Side-chain substitutions in a minibinder for a DUF4351 protein

The target is a DUF4351 domain-containing protein from Cyanophyceae.

Target sequence: MLPEESKFIMRLAPLYEQDREKAIQQEEAIGLQQGEANLLLRLLNRRFSQLPSHITETIQKLTVEQLEDLGEALLDFKSQADLINWLNQA

Starting minibinder sequence: NPSDNKELIEYIRIRGEKLKEYDRKIYDKKEAQAGSEEEKKEVREEEEKHENRFQRIIDRLIEEIKQ

Here is the predicted structure of the unmutated complex.
Amino acid sequence: MLPEESKFIMRLAPLYEQDREKAIQQEEAIGLQQGEANLLLRLLNRRFSQLPSHITETIQKLTVEQLEDLGEALLDFKSQADLINWLNQA
Amino acid sequence: NPSDNKELIEYIRIRGEKLKEYDRKIYDKKEAQAGSEEEKKEVREEEEKHENRFQRIIDRLIEEIKQ
């Protein structure tokens, strides 16, 4: 029993490694996007007080490129309305 | 509150370094998948450009908090 299961597992191990590496790649990309969104949300909530939940959700769905565009743009925001206007045009 | 600012700046620095680590891993994989030395060079140039932009954002946010 164990020898045949070991042979089967050993024949499948390269396929698991490819799937595992792909999953690690996706997790790292998700971690970057979520991390940048959380960083910006922490700064925005500190600067403009608690954001409405729909604005928070919008920011959490931005791509990494959009989040970094926001990171540069937020330096010029004077109010929450500036953030909302920026998001509506993005 | 100066204590809250110091903690926030430290959070930004630590988190910023972790995010750059994720970014480097993503670009390492893009370089490994590149088909030519010219494409590998383009990936490394893109990585450097992106990391410099990200670092500029981090540095300016920290300076804003210090003021």

All structures and binding effects here are computed rather than measured, so they may be mistaken.

What happens when the binder takes Asn5 to Gln in its first helix and Arg53 to Phe in its second?

Result: A large predicted loss. In the parent sequence, Asn5 hydrogen-bonds to target Arg46, and Arg53 forms salt bridges with target Glu68, Asp69 and Glu72. The variant has no reliable modelled placement. Removing a positive charge from that acidic patch is a plausible cause, but this step cannot separate the two substitutions.

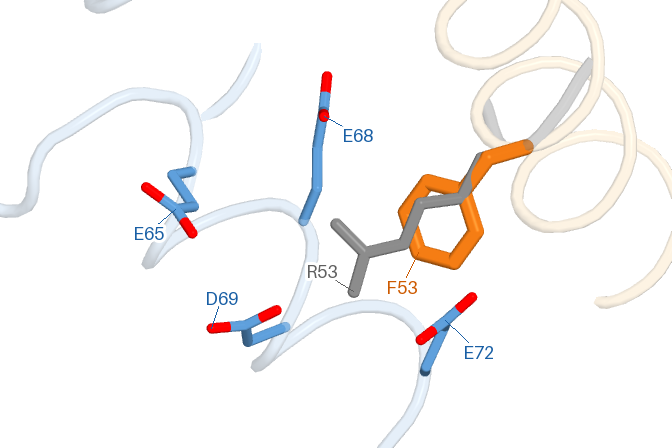
Arg53 to Phe, overlaid on the parent's pose, with the old side chain gray, the new one orange, and target Glu65, Glu68, Asp69 and Glu72 blue. Dashes in these pictures mark polar contacts in a single prediction; the text goes by what most predictions agree on, which may be fewer bonds.

How does the binder respond to Tyr11 to Phe together with Tyr22 to Gly?

Result: The pair is predicted to weaken binding greatly. Both tyrosines sit on the first helix, Tyr11 against target Arg42 and Tyr22 across target Glu28, Gly31 and Leu32. The new contacts are uncertain. Phenylalanine drops only a hydroxyl, whereas glycine removes a whole side chain and tends to destabilize helices, making it the likelier culprit.

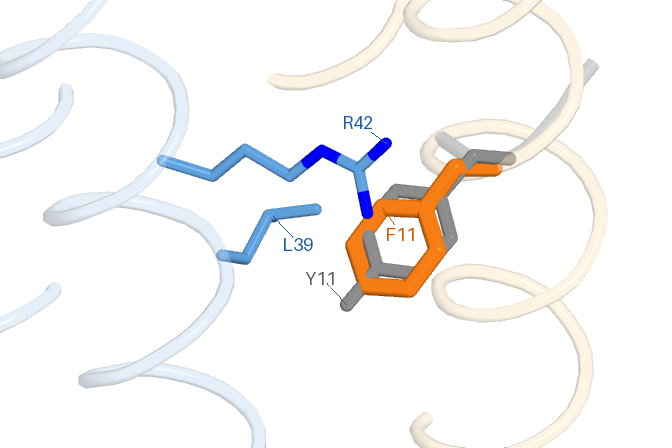
Tyr11 to Phe, overlaid on the parent's pose beside target Leu39 and Arg42.

Does Leu19 to Ile, in the binder's first helix, make a difference?

Result: The variant is expected to be a weaker binder. Leu19 rests against target Leu32, Gly35 and Glu36, and no dependable arrangement emerges with isoleucine. The two residues are equal in size, so branching closer to the backbone may fit this surface less well.

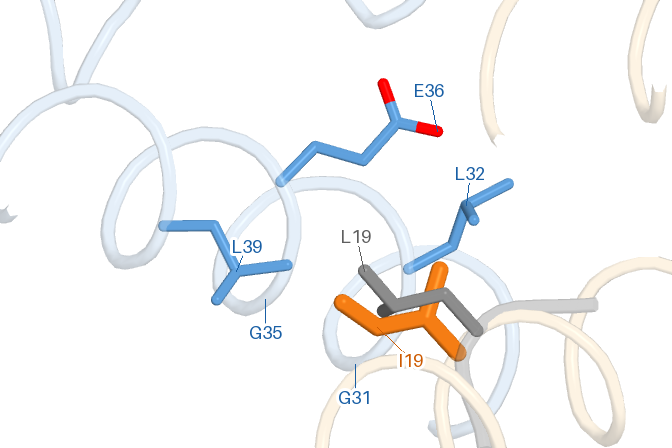
Leu19 to Ile among target Leu32, Gly35, Glu36 and Leu39.

What about Lys29 to Arg, farther along the same helix?

Result: Predicted binding is essentially unchanged, and the parent sequence keeps lysine. Both side chains touch target Gln25 and pair with target Glu28. Arginine adds a salt bridge to target Glu21, with no evident benefit.

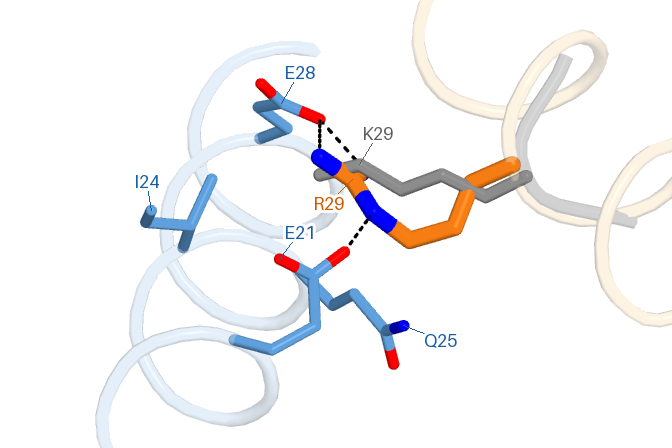
Lys29 to Arg near target Glu21, Ile24, Gln25 and Glu28.

What does Leu61 to Met do on the binder's second helix?

Result: The predicted effect is neutral, so leucine stays. Leu61 contacts target Leu43 and Leu74, while methionine keeps only Leu43. A flexible hydrophobic chain seems to be an adequate substitute here.

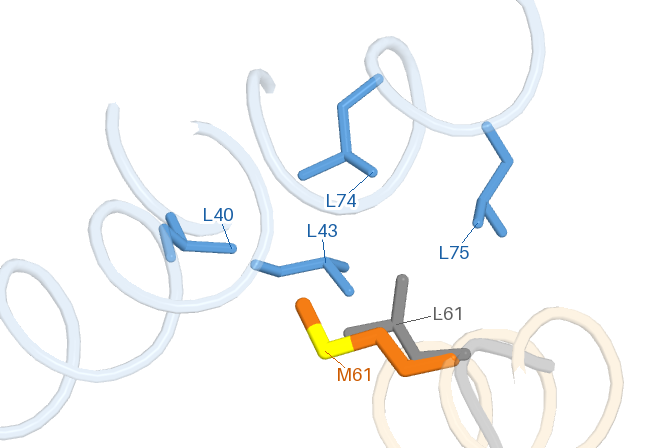
Leu61 to Met beside target Leu40, Leu43, Leu74 and Leu75.

How does His50 to Tyr, also on the second helix, fare?

Result: The predicted effect is strongly negative. Binder His50 both leans on target Glu68 and hydrogen-bonds to it. The tyrosine variant cannot be placed with confidence. Its longer side chain may carry the hydrogen-bonding group too far to reproduce that interaction.

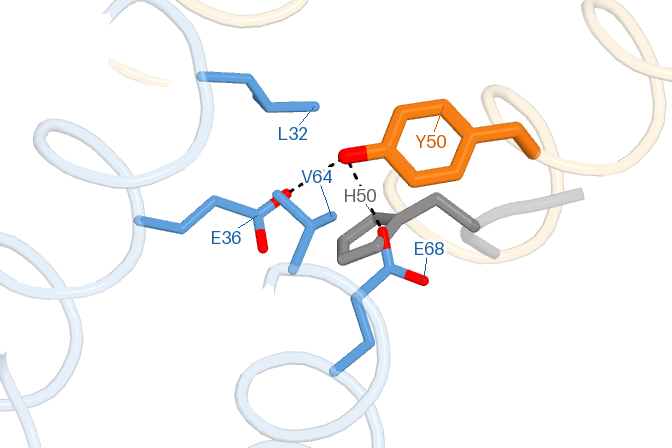
His50 to Tyr with target Leu32, Glu36, Val64 and Glu68.

What follows from Ile57 to His in the binder?

Result: Binding is predicted to weaken sharply. Ile57 lies against target Glu68, Gly71 and Glu72, where the lack of a glycine side chain allows a close approach. Histidine's contacts are unresolved, but a flat, polar ring probably suits this spot less well than a compact hydrocarbon.

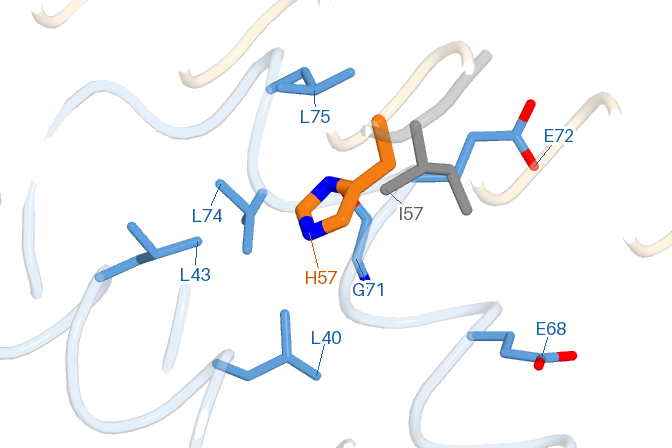
Ile57 to His near target Glu68, Gly71, Glu72 and the surrounding leucines.

What does the binder's Arg53 to Phe do by itself?

Result: This is a large predicted loss, with no trustworthy bound arrangement. Phenylalanine cannot replace the salt bridges to target Glu68, Asp69 and Glu72. This substitution alone could account for the first step's outcome, which leaves the effect of Asn5 to Gln unknown.

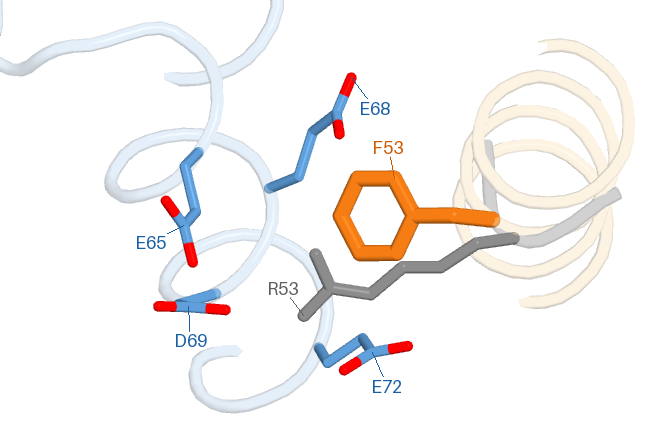
Arg53 to Phe, overlaid on the parent's pose beside target Glu65, Glu68, Asp69 and Glu72.

What if the binder combines Ile26 to Val with Lys29 to Arg?

Result: The combination is expected to bind more weakly. In the parent sequence, Ile26 meets target Ala29 and Leu32, while Lys29 pairs with target Glu28. The variant's own contacts are unclear. Since Arg29 alone is neutral, suspicion falls on valine, which may be too short to pack as well.

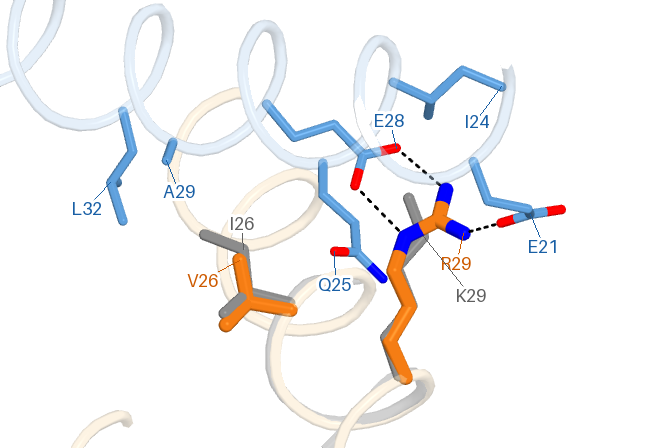
Ile26 to Val and Lys29 to Arg with target Gln25, Glu28, Ala29 and Leu32.

How does the binder do with Leu61 to Ile?

Result: A predicted gain, and this variant becomes the parent sequence. Isoleucine keeps target Leu43 and trades target Leu74 for Leu75. Elsewhere, binder Leu8 stops packing against target Arg42, and binder Arg53 against target Glu72, though that salt bridge survives. With size and hydrophobicity much the same, shape is the likely explanation.

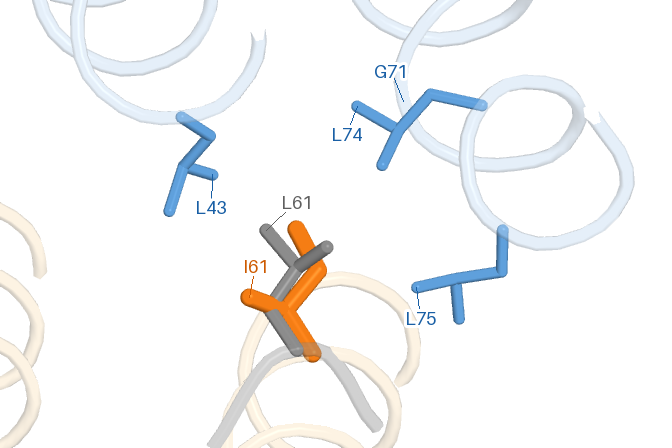
Leu61 to Ile among target Leu43, Gly71, Leu74 and Leu75.

What about Ile61 to Val at that same position?

Result: The variant is expected to be a much weaker binder. Ile61 spans target Leu43 and Leu75, whereas the valine version has no convincing placement. Valine shares isoleucine's branching but is one carbon smaller, which suggests that the site needs the reach that leucine, methionine and isoleucine all offer.

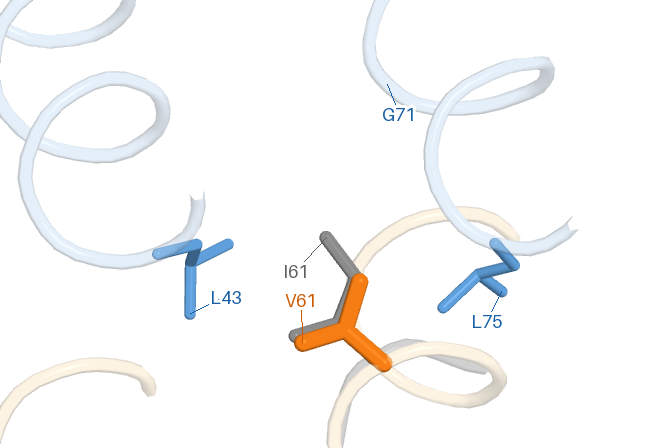
Ile61 to Val beside target Leu43, Gly71 and Leu75.

What comes of Ile26 to Arg plus Ile65 to Val, one on each binder helix?

Result: Together they are predicted to weaken binding severely. In the current parent sequence, Ile26 sits against target Glu28 and Leu32, while Ile65 only grazes target Leu43. The new contacts cannot be read reliably. Putting a charge beside Leu32 may be the greater problem, although neither substitution is tested alone.

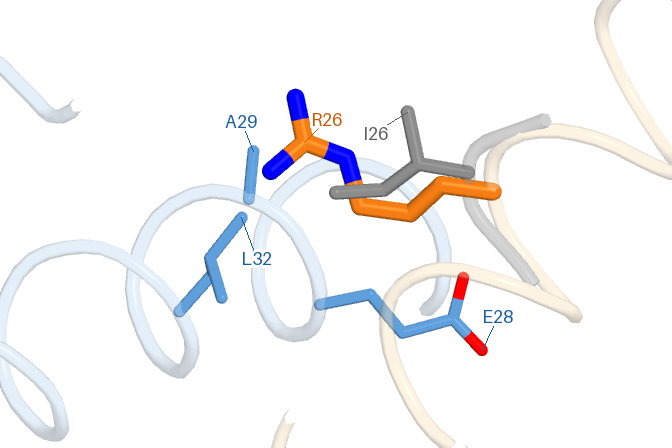
Ile26 to Arg, overlaid on the parent's pose near target Glu28, Ala29 and Leu32.

How does Arg53 to Ile affect the binder?

Result: The predicted loss is large, and the bound geometry becomes uncertain. Isoleucine offers no charge to target Glu68, Asp69 and Glu72. With aromatic and aliphatic replacements both faring badly, arginine's salt bridges look like the important feature.

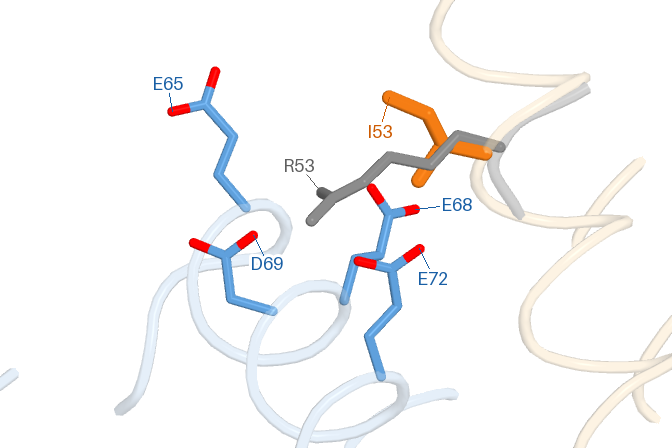
Arg53 to Ile facing target Glu65, Glu68, Asp69 and Glu72.

What happens with Asp23 to His and Ile57 to Met in the binder?

Result: The predicted effect is heavily negative. Asp23 hardly reaches target Leu32, whereas histidine packs against it and hydrogen-bonds to target Glu36. Met57 keeps target Gly71 but exchanges Glu68 and Glu72 for Leu40.

Other contacts shift too. Binder Arg53 loses its salt bridge to target Glu68, binder Ile26 leaves target Leu32, and binder Leu8 moves from target Leu43 to Arg42. These disturbances may outweigh the added contacts, but they cannot be assigned to either substitution.

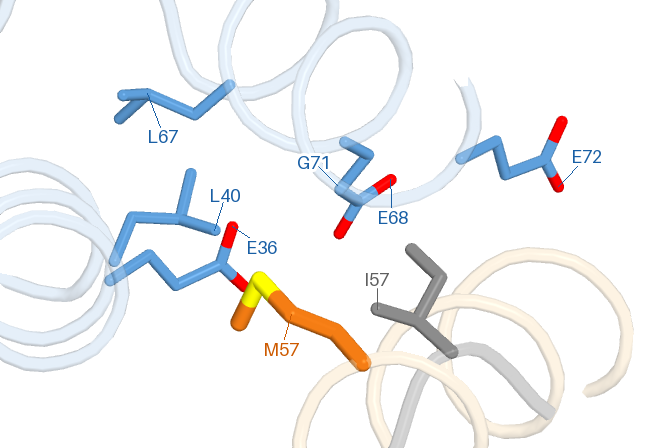
Ile57 to Met with target Leu40, Glu68, Gly71 and Glu72.

What is the effect of Tyr22 to Lys on the binder's first helix?

Result: Far weaker binding is predicted. Tyr22 covers target Glu28, Gly31 and Leu32. Lysine could in principle pair with the glutamate, yet no credible complex emerges. As with the earlier glycine variant, losing a broad ring over target Gly31 is a reasonable explanation.

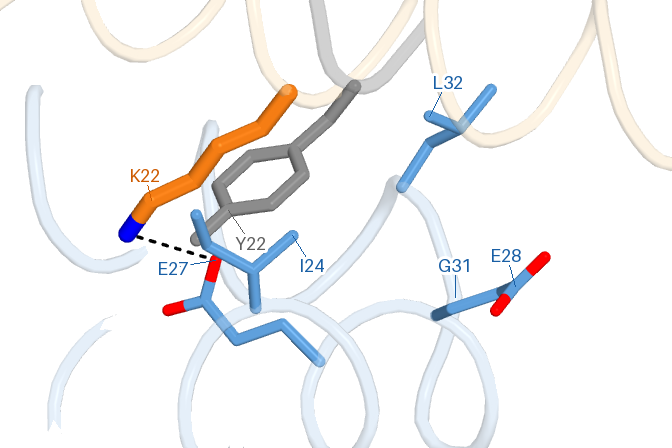
Tyr22 to Lys near target Glu27, Glu28, Gly31 and Leu32.

And Tyr11 to Trp, on the same helix?

Result: This substitution is predicted to strengthen binding greatly, and it joins the parent sequence. Tryptophan retains the contact with target Arg42 and extends to target Leu39. Nearby, binder Leu8 regains target Arg42 and gives up Leu43. The larger ring system probably helps by covering the leucine and the arginine's long side chain at once.

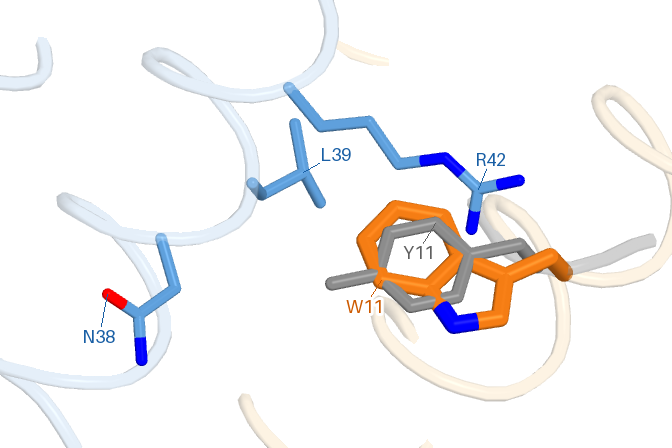
Tyr11 to Trp beside target Asn38, Leu39 and Arg42.

How does the binder fare with Asp23 to Met and Lys29 to Arg?

Result: The predicted effect is positive, and both substitutions are carried forward. Met23 settles against target Leu32, which aspartate only brushes. Arg29 preserves lysine's contacts with target Gln25 and Glu28 and adds Ile24. Arginine's earlier neutral showing points toward the hydrophobic methionine as the contributor, but that test used a different parent sequence, so the credit stays with the pair.

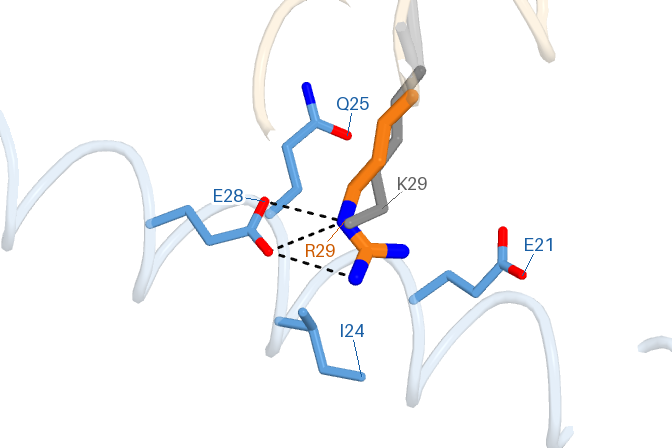
Lys29 to Arg with target Glu21, Ile24, Gln25 and Glu28.

What do Met23 to Asn and Arg60 to Tyr do together in the binder?

Result: They bring a large predicted loss. The shorter, polar Asn23 scarcely meets target Leu32, while Tyr60 contacts target Leu75 as arginine does. Binder Arg29 loses target Ile24 and binder Glu64 loses target Leu75, although binder Arg53 regains packing against target Glu72. Poorer coverage of hydrophobic residues may be responsible, through either substitution or both.

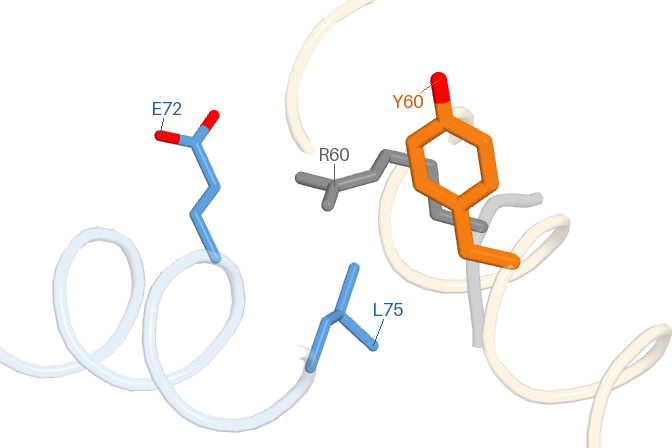
Arg60 to Tyr beside target Glu72 and Leu75.

The best design in the series carries Tyr11 to Trp, Asp23 to Met, Lys29 to Arg and Leu61 to Ile. It is expected to be a much stronger binder than the starting sequence, and its interface is modelled with confidence.

Final sequence: NPSDNKELIEWIRIRGEKLKEYMRKIYDRKEAQAGSEEEKKEVREEEEKHENRFQRIIDRIIEEIKQ

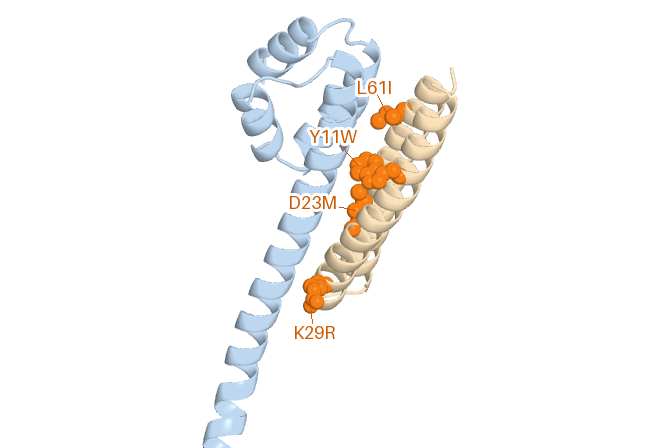
The whole final complex, with the target pale blue, the binder pale orange and the side chains that differ from the start shown as orange spheres.

For this target, the predictions favor well-fitted hydrophobic side chains over its leucines, together with a positive charge at its acidic patch. On the binder's first helix, that means tryptophan at 11 against target Leu39 and Arg42, and Leu19, Tyr22, Met23 and Ile26 gathered around target Leu32. Either lysine or arginine at binder position 29 can pair with target Glu28.

On the second helix, they favor His50 hydrogen-bonding to target Glu68, Arg53 facing target Glu68, Asp69 and Glu72, Ile57 over target Gly71, and Ile61 against target Leu43.

The predictions argue against making binder position 53 hydrophobic, removing the ring at 22, or placing tyrosine at 50 or histidine at 57. Even conservative substitutions deserve caution: isoleucine at 19 and valine at 61 both weaken predicted binding, so the length and branching of a side chain appear to matter along with its chemistry.